# Editing a minibinder against a DUF4439 domain-containing protein

Target, a DUF4439 domain-containing protein from Actinomycetota, or possibly one domain of it: MTVTDALTAAIRAEDAAIFTYGVLTAFTRNDVRSQVAVDIAAHRVLRRSLAESLTKAGGQVPTPAAGYRLPQQVTDVRSAGSAAVRAEEDAATAYRALVEQAESDQLRQTGVEGLTDSAVRAAYWRGVAGISPTVVAVPGDPRIK

Starting minibinder, 63 residues: MELTKEEAKELAKKIQKEAEEKGLAMAILVIKDLKTGKYLAYGVDKDGNVYNDVSDVPEFELV

Computed backbone of the complex, before any changes:
Amino acid sequence: MTVTDALTAAIRAEDAAIFTYGVLTAFTRNDVRSQVAVDIAAHRVLRRSLAESLTKAGGQVPTPAAGYRLPQQVTDVRSAGSAAVRAEEDAATAYRALVEQAESDQLRQTGVEGLTDSAVRAAYWRGVAGISPTVVAVPGDPRIK
Amino acid sequence: MELTKEEAKELAKKIQKEAEEKGLAMAILVIKDLKTGKYLAYGVDKDGNVYNDVSDVPEFELV
């Protein structure tokens, strides 16, 4: 895997997360909906940073897909939480790979910020989904999922 | 603090247990400091509180 492949995968994971949180808005209320708004905004900021980094590396920024397959149908706050957990786990996996491929301190820092942000959000949404434990060691390791 | 790989993993598990007991949403990482070859466990929560600050480790590898 190259650094540009890792950046592209992270952008795709961010686009999947943005789509997922867009779906969740219809199925959440009150403080949980406020968290949806915070999280989608954070994903948009990170996507922009990744796109700038990919362009600087000479890569082409991918266009978001028209839609994304969610792990299950979202019908209530618990299934919304589960969908958010999956989106954040996939993003964490992409960011871990980016840290492993990073050739500069700046990219490595970007990758760690993305990884830790997604791990924190995954812990929050696990609580919403009723999944235990909410905090996991070794976030983003695809072998641990 | 300079840790072995296994000591850092055990510290990460301890931090995980404490976070779960407190109801904190946080991230926990184990990293290898590439300058020293030693390992660190590090945590950050949603409010930005840091457990085992690693700000002086610019070159690292994830465990």
């Amino acid at each position: 895997m190259t650094v540009t492949d890792a950046l592209t995968a992270a952008i795709r994971a961010e686009d999947a997360a943005i789509f997922t949180y867009g779906v969740l808005t219809a199925f959440t209320r009150n403080d949980v909906r406020s968290q949806v708004a915070v999280d989608i905004a954070a994903h948009r900021v990170l996507r922009r940073s990744l796109a700038e980094s990919l362009t600087k590396a000479g890569g082409q920024v991918p266009t978001p897909a028209a839609g994304y397959r969610l792990p299950q149908q979202v019908t209530d706050v618990r299934s919304a939480g589960s969908a958010a957990v999956r989106a954040e786990e996939d993003a964490a996996t992409a960011y871990r790979a980016l840290v492993e491929q990073a050739e500069s301190d700046q990219l490595r820092q970007t990758g760690v910020e993305g990884l830790t942000d997604s791990a924190v959000r995954a812990a929050y949404w696990r609580g919403v989904a009723g999944i235990s434990p909410t905090v996991v060691a070794v976030p983003g390791d695809p072998r641990i999922k | 603090m300079e840790l072995t790989k296994e000591e850092a993993k055990e510290l990460a598990k301890k931090i995980q247990k404490e976070a779960e007991e407190k109801g904190l949403a946080m991230a926990i990482l184990v990293i290898k400091d590439l300058k020293t070859g030693k390992y660190l466990a590090y945590g950050v929560d949603k409010d930005g509180n840091v457990y085992n600050d690693v700000s002086d480790v610019p070159e690292f590898e994830l465990v």

The target site combines a helical face, running from Arg96 to Tyr124, with a largely nonpolar loop, Ser132 to Pro139. The binder sets its helix against the loop, and its strands and C-terminus mainly against the helical face. Throughout, residues numbered 96 and above are the target's, and those up to 63 are the binder's.

All structures and binding effects here are computed, not measured, with each outcome reflecting how a structure prediction model rates the interface.

## The binder's helix and the start of its first strand

The first mutant carries A25L. In the starting design, which is the initial reference, binder Ala25 sits in a loop against target Ala123 and Tyr124. Predicted affinity increases, and this mutant becomes the reference.

Leu25 meets the same partners, probably covering their methyl group and aromatic ring more fully than alanine can. Elsewhere, binder Ala19 gains contact with Val135, Ile28 with Ala137 and Leu62 with Leu115, while Leu29 leaves Thr116 and Pro139. Some of the benefit may therefore come from the binder settling differently.

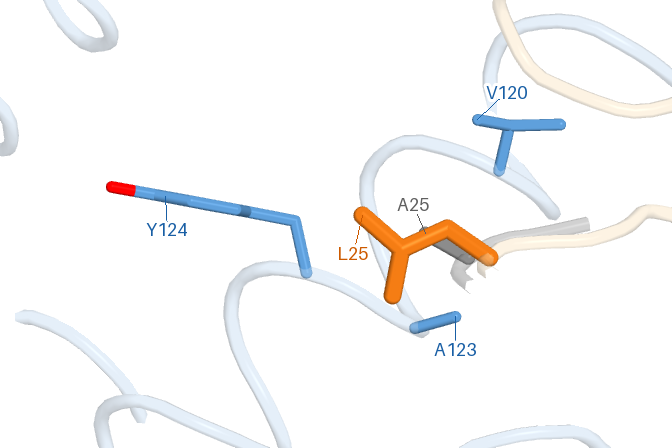
A25L beside target Val120, Ala123 and Tyr124, with the old side chain in gray, the new one in orange and target residues in blue. In every panel, a dashed line is a polar contact in that particular model; some don't hold up in repeat predictions, and the text doesn't count them.

Next, E20D comes with V63E. Binder Glu20, on the helix, rests against target Pro133 and hydrogen-bonds to the Thr134 side chain and the backbone of Thr134 and Val135. The terminal Val63 bonds through its backbone to target Arg96. This mutant ranks far worse and is dropped.

The model cannot place it reliably on the target. Aspartate's shorter reach may strain the loop bonds, or the added charge may unsettle the terminus, but the pair does not separate these possibilities.

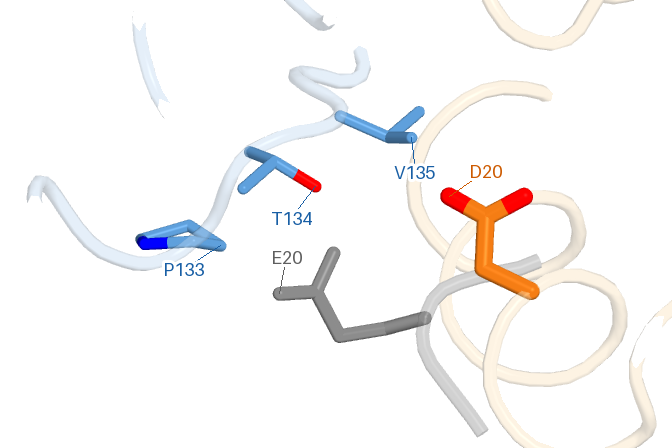
E20D laid onto the earlier design's pose, near target Pro133, Thr134 and Val135.

M26F changes a methionine on the binder's first strand that only grazes target Ala119, Val120 and Val135. The edit is predicted to weaken binding greatly, so Met26 stays. No convincing complex emerges. Light contact need not mean spare room, and a rigid ring may not fit where a flexible chain does.

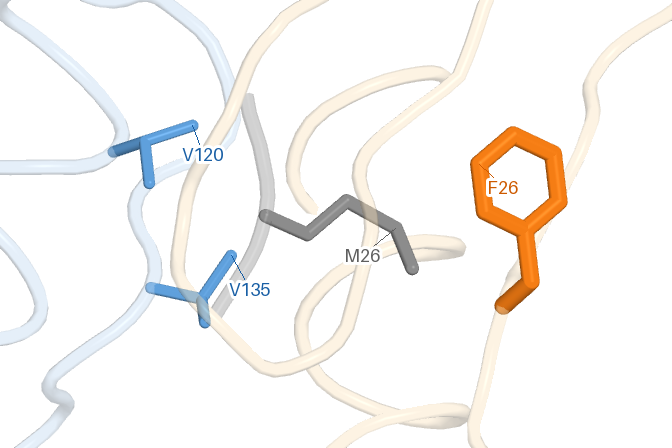
M26F overlaid on the earlier design's pose, with target Val120 and Val135.

## The binder's strands on the helical face

On the second strand, V44Q replaces a valine lying against target Thr116. The mutant is predicted to bind more weakly and is set aside. Gln44 makes only glancing contact with Thr116 and Val120. Valine suits a strand and offers a compact nonpolar surface, advantages that the longer, polar glutamine likely gives up.

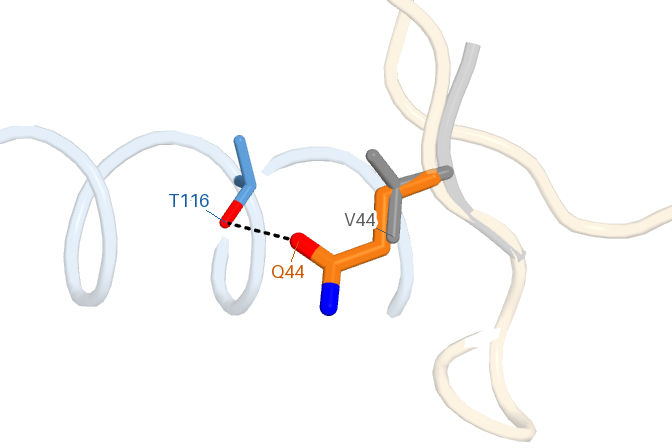
V44Q next to target Thr116.

L62Q alters the fourth strand, where binder Leu62 nestles among target Arg96, Val99 and Leu115. Predicted affinity decreases sharply, and the reference keeps its leucine. The mutant has no dependable docked position. Valine, leucine and the hydrocarbon stem of arginine form a greasy patch, where an amide would plausibly shed water without finding enough hydrogen bonds in return.

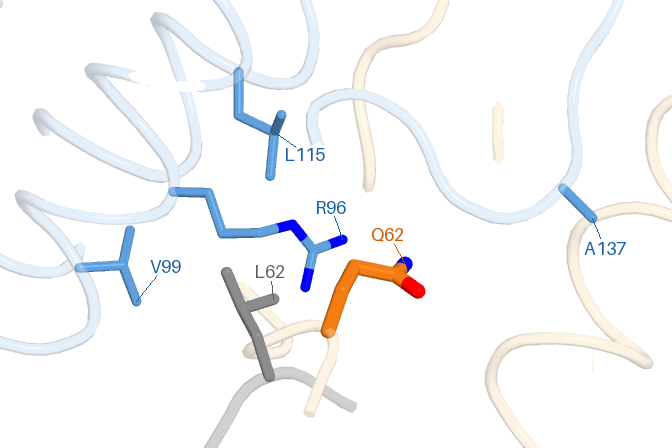
L62Q placed on the earlier design's pose, among target Arg96, Val99, Leu115 and Ala137.

On the same strand, F60M replaces a ring that touches target Arg108 and Val112. The mutant ranks worse and is not kept.

Met60 reaches Val99 and holds Arg108 but loses Val112. Binder Ile28 also gains a backbone-to-backbone hydrogen bond with Val138, and Leu29 regains Pro139. These additions apparently fail to make up for the loss of a broad aromatic surface.

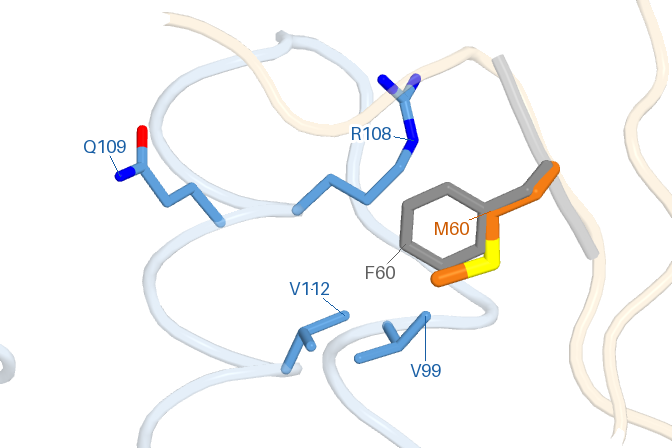
F60M with target Val99, Arg108, Gln109 and Val112.

L40K and F60W are tried together. Binder Leu40, on the second strand, has no persistent target contact, while Phe60 leans on Arg108 and Val112. The pair is predicted to improve binding, and both edits enter the reference.

Trp60 spans Val99, Arg108 and Val112, whereas Lys40 stays off the target. The Ile28 bond to Val138 and the Leu29 contact with Pro139 appear again, but since they also accompany Met60, they cannot alone explain the gain. The larger ring is the likelier cause, although a contribution from Lys40 cannot be excluded.

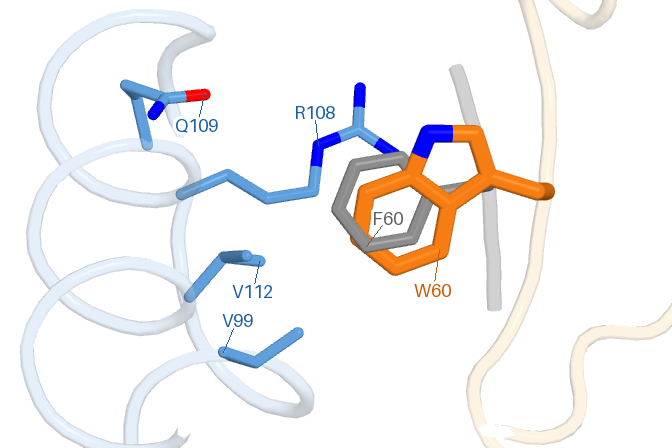
F60W beside target Val99, Arg108, Gln109 and Val112.

## The target loop and the binder's loops

The next mutant combines E20T and V54I. In the reference, binder Glu20 touches target Pro133 and Thr134, bonding to the Thr134 side chain and the backbone of Thr134 and Val135. Val54, in a binder loop, has no regular target partner. The mutant is predicted to bind more tightly and becomes the reference.

Thr20 retains Pro133 and the bonds to the loop backbone but gives up the Thr134 side chain, and Ile54 remains outside the interface. Binder Gln16 moves its hydrogen bond from the backbone of Val135 to that of Ala137, Met26 settles against Val135, and Leu29 recovers Thr116. A short, neutral hydroxyl side chain may let the loop seat better, though neither edit is tested alone.

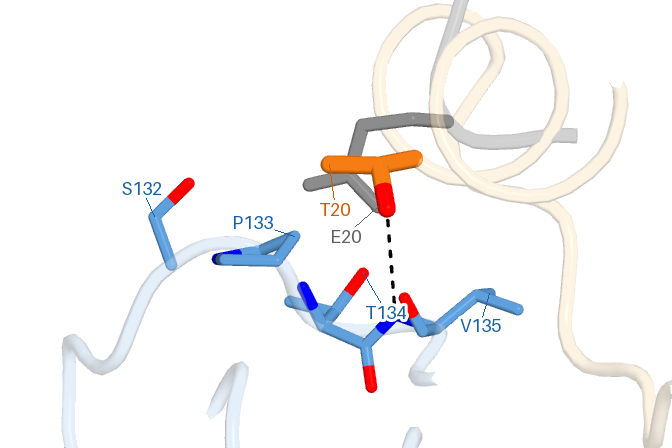
E20T along target Ser132, Pro133, Thr134 and Val135.

L25W and A27S change binder Leu25, which covers target Ala123 and Tyr124, and Ala27, which faces Thr116 from the first strand. Together they are predicted to impair binding severely, and both are discarded. The binder's placement becomes uncertain. Tryptophan may overfill a space that suits leucine, or serine may bury an unpaired hydroxyl, and either could account for the result.

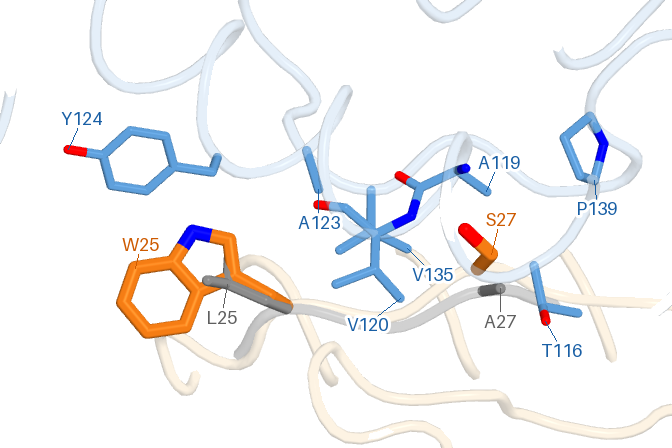
L25W and A27S laid onto the earlier design's pose, with target residues including Thr116, Ala119, Val120, Ala123 and Tyr124.

V57I adds a carbon to a binder loop residue with no lasting target contact. Predicted affinity is essentially unchanged, and the reference keeps Val57. Ile57 also fails to engage the target, so this conservative swap probably has little to act on.

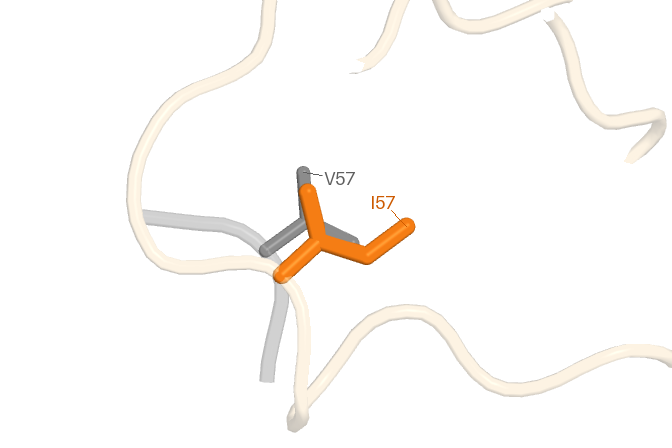
V57I, with no target residue near enough to draw.

Q16K and T20K put lysines on the binder's helix. Gln16 lies along target Pro133, Val135 and Val136 and bonds to the Ala137 backbone. Thr20 meets Pro133 and bonds to the backbone of Thr134 and Val135. The mutant is predicted to bind far more weakly, leaving the reference as it is.

No credible bound arrangement is found. Glutamine and threonine can both donate and accept hydrogen bonds, whereas lysine only donates and carries a charge that is costly to bury. That mismatch could matter at either position.

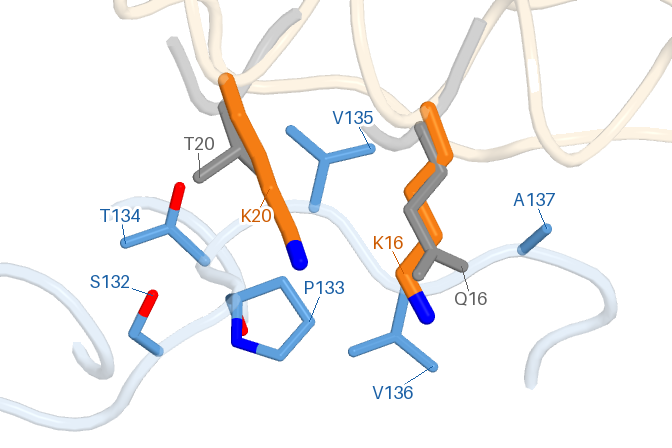
Q16K and T20K overlaid on the earlier design's pose, beside target Ser132 through Ala137.

Q16F and T20L give nonpolar side chains to the same binder positions, whose glutamine and threonine bond to the target loop's backbone. Predicted affinity decreases steeply, and neither edit is retained.

Again the model settles on no trustworthy complex. Despite its proline and valines, the loop seems to need polar partners for its backbone. Added bulk is another possible cause, and the share of each edit is unknown.

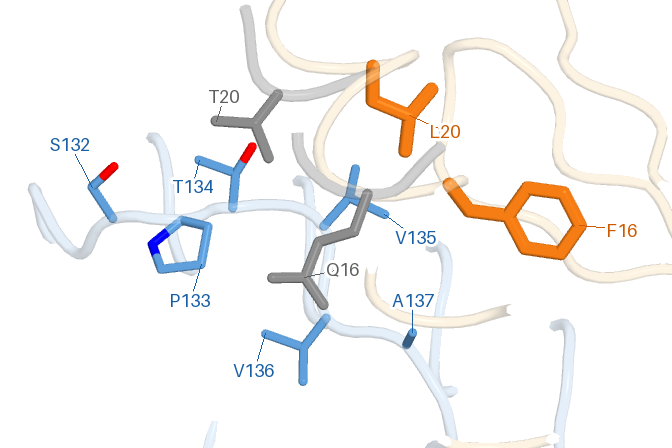
Q16F and T20L placed on the earlier design's pose, beside target Ser132 through Ala137.

## The Val99 patch and the Pro133 edge

L62H puts an imidazole ring where binder Leu62 contacts target Arg96, Val99 and Leu115. The mutant ranks far worse, so Leu62 remains. Its docking is too uncertain for contacts to be read. Histidine and glutamine differ in shape yet fare alike, which suggests that this patch needs a nonpolar side chain.

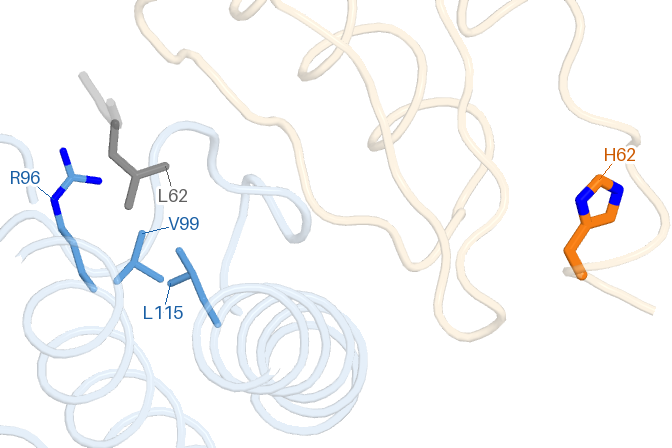
L62H laid onto the earlier design's pose, with target Arg96, Val99 and Leu115.

T20D replaces the binder threonine that touches target Pro133 and bonds to the backbone of Thr134 and Val135. The edit is predicted to weaken binding, and Thr20 is kept.

Asp20 preserves those interactions, touches Val135 and adds a bond to the Thr134 side chain. Binder Gln16 regains its bond to the Val135 backbone but loses contact with Val136, while Met26 loses Val135 and Ile28 loses Ala137. The extra hydrogen bonds appear not to repay the looser packing and the cost of stripping water from a carboxylate.

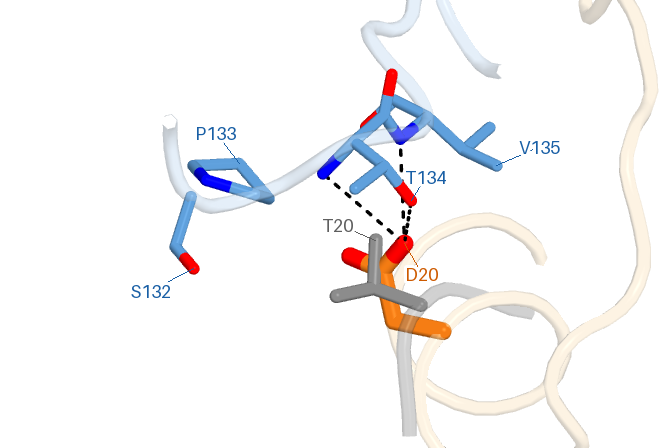
T20D near target Ser132, Pro133, Thr134 and Val135.

## The binder's first and second strands

A27L enlarges the binder alanine that sits against target Thr116. A large decrease in affinity is predicted, and Ala27 stays. The model finds no reliable way to seat this mutant. The strand probably runs so close to the target helix that a methyl group fits but leucine pushes the surfaces apart.

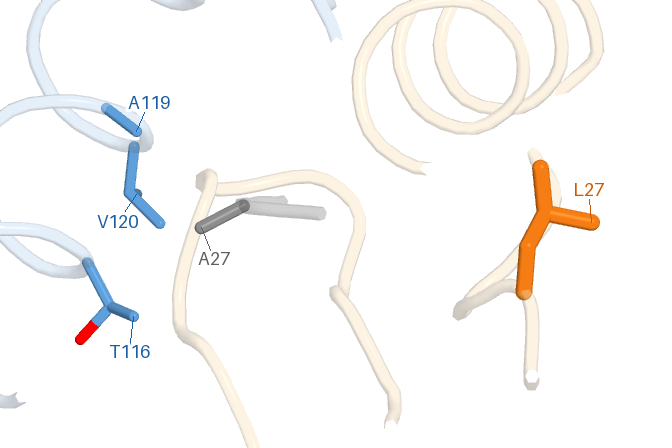
A27L overlaid on the earlier design's pose, with target Thr116, Ala119 and Val120.

A41V changes a second-strand alanine that has no consistent contact with the target. The edit is predicted to strengthen binding and joins the reference. Val41 does not engage the target either, so contacts do not explain the gain. Valine's preference for strands may help steady the binder's sheet.

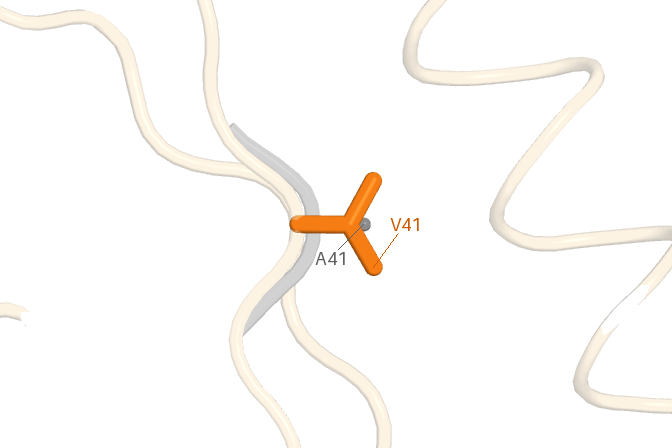
A41V, with no target residue close enough to be shown.

## The whole interface

The best design overall carries E20T, A25L, L40K, A41V, V54I and F60W. It ranks far better than the starting design, and its interface is predicted with confidence.

Final sequence: MELTKEEAKELAKKIQKEATEKGLLMAILVIKDLKTGKYKVYGVDKDGNVYNDISDVPEWELV

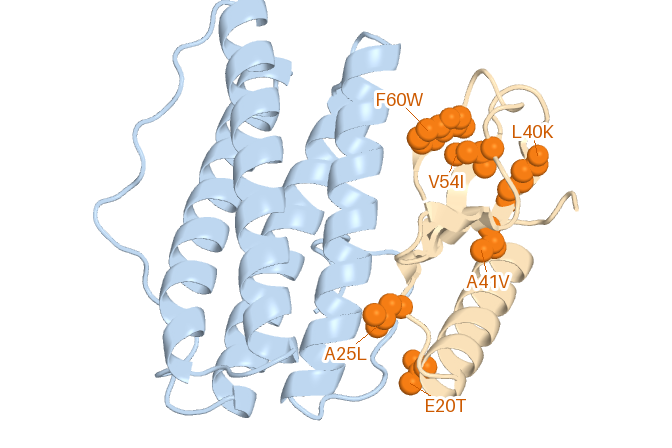
The final complex, with the target in pale blue, the binder in pale orange and side chains that differ from the start as orange spheres.

At the target loop, the predictions favor neutral polar side chains that hydrogen-bond to the backbone: binder Gln16 to Ala137, and Thr20 to Thr134 and Val135. Nonpolar Ala19, Met26 and Ile28 gather around target Val135, and the Ile28 backbone pairs with that of Val138.

On the helical face, they favor nonpolar side chains sized to each spot. That means leucine at binder position 25 for Ala123 and Tyr124, and small Ala27 and compact Val44 against Thr116, with Leu29 bridging Leu115, Thr116 and Pro139. A broad aromatic ring at 60 covers Val99, Arg108 and Val112, while leucine at 62 fills the patch of Arg96, Val99 and Leu115. The backbones of Trp60 and Val63 bond to target Arg108 and Arg96, respectively.

The predictions argue against polar replacements at binder positions 44 and 62, phenylalanine at 26, leucine at 27, methionine at 60 and aspartate in place of Thr20. On the evidence of paired edits only, they also disfavor lysines or bulky nonpolar residues at 16 and 20, Trp25 with Ser27, and Asp20 with Glu63.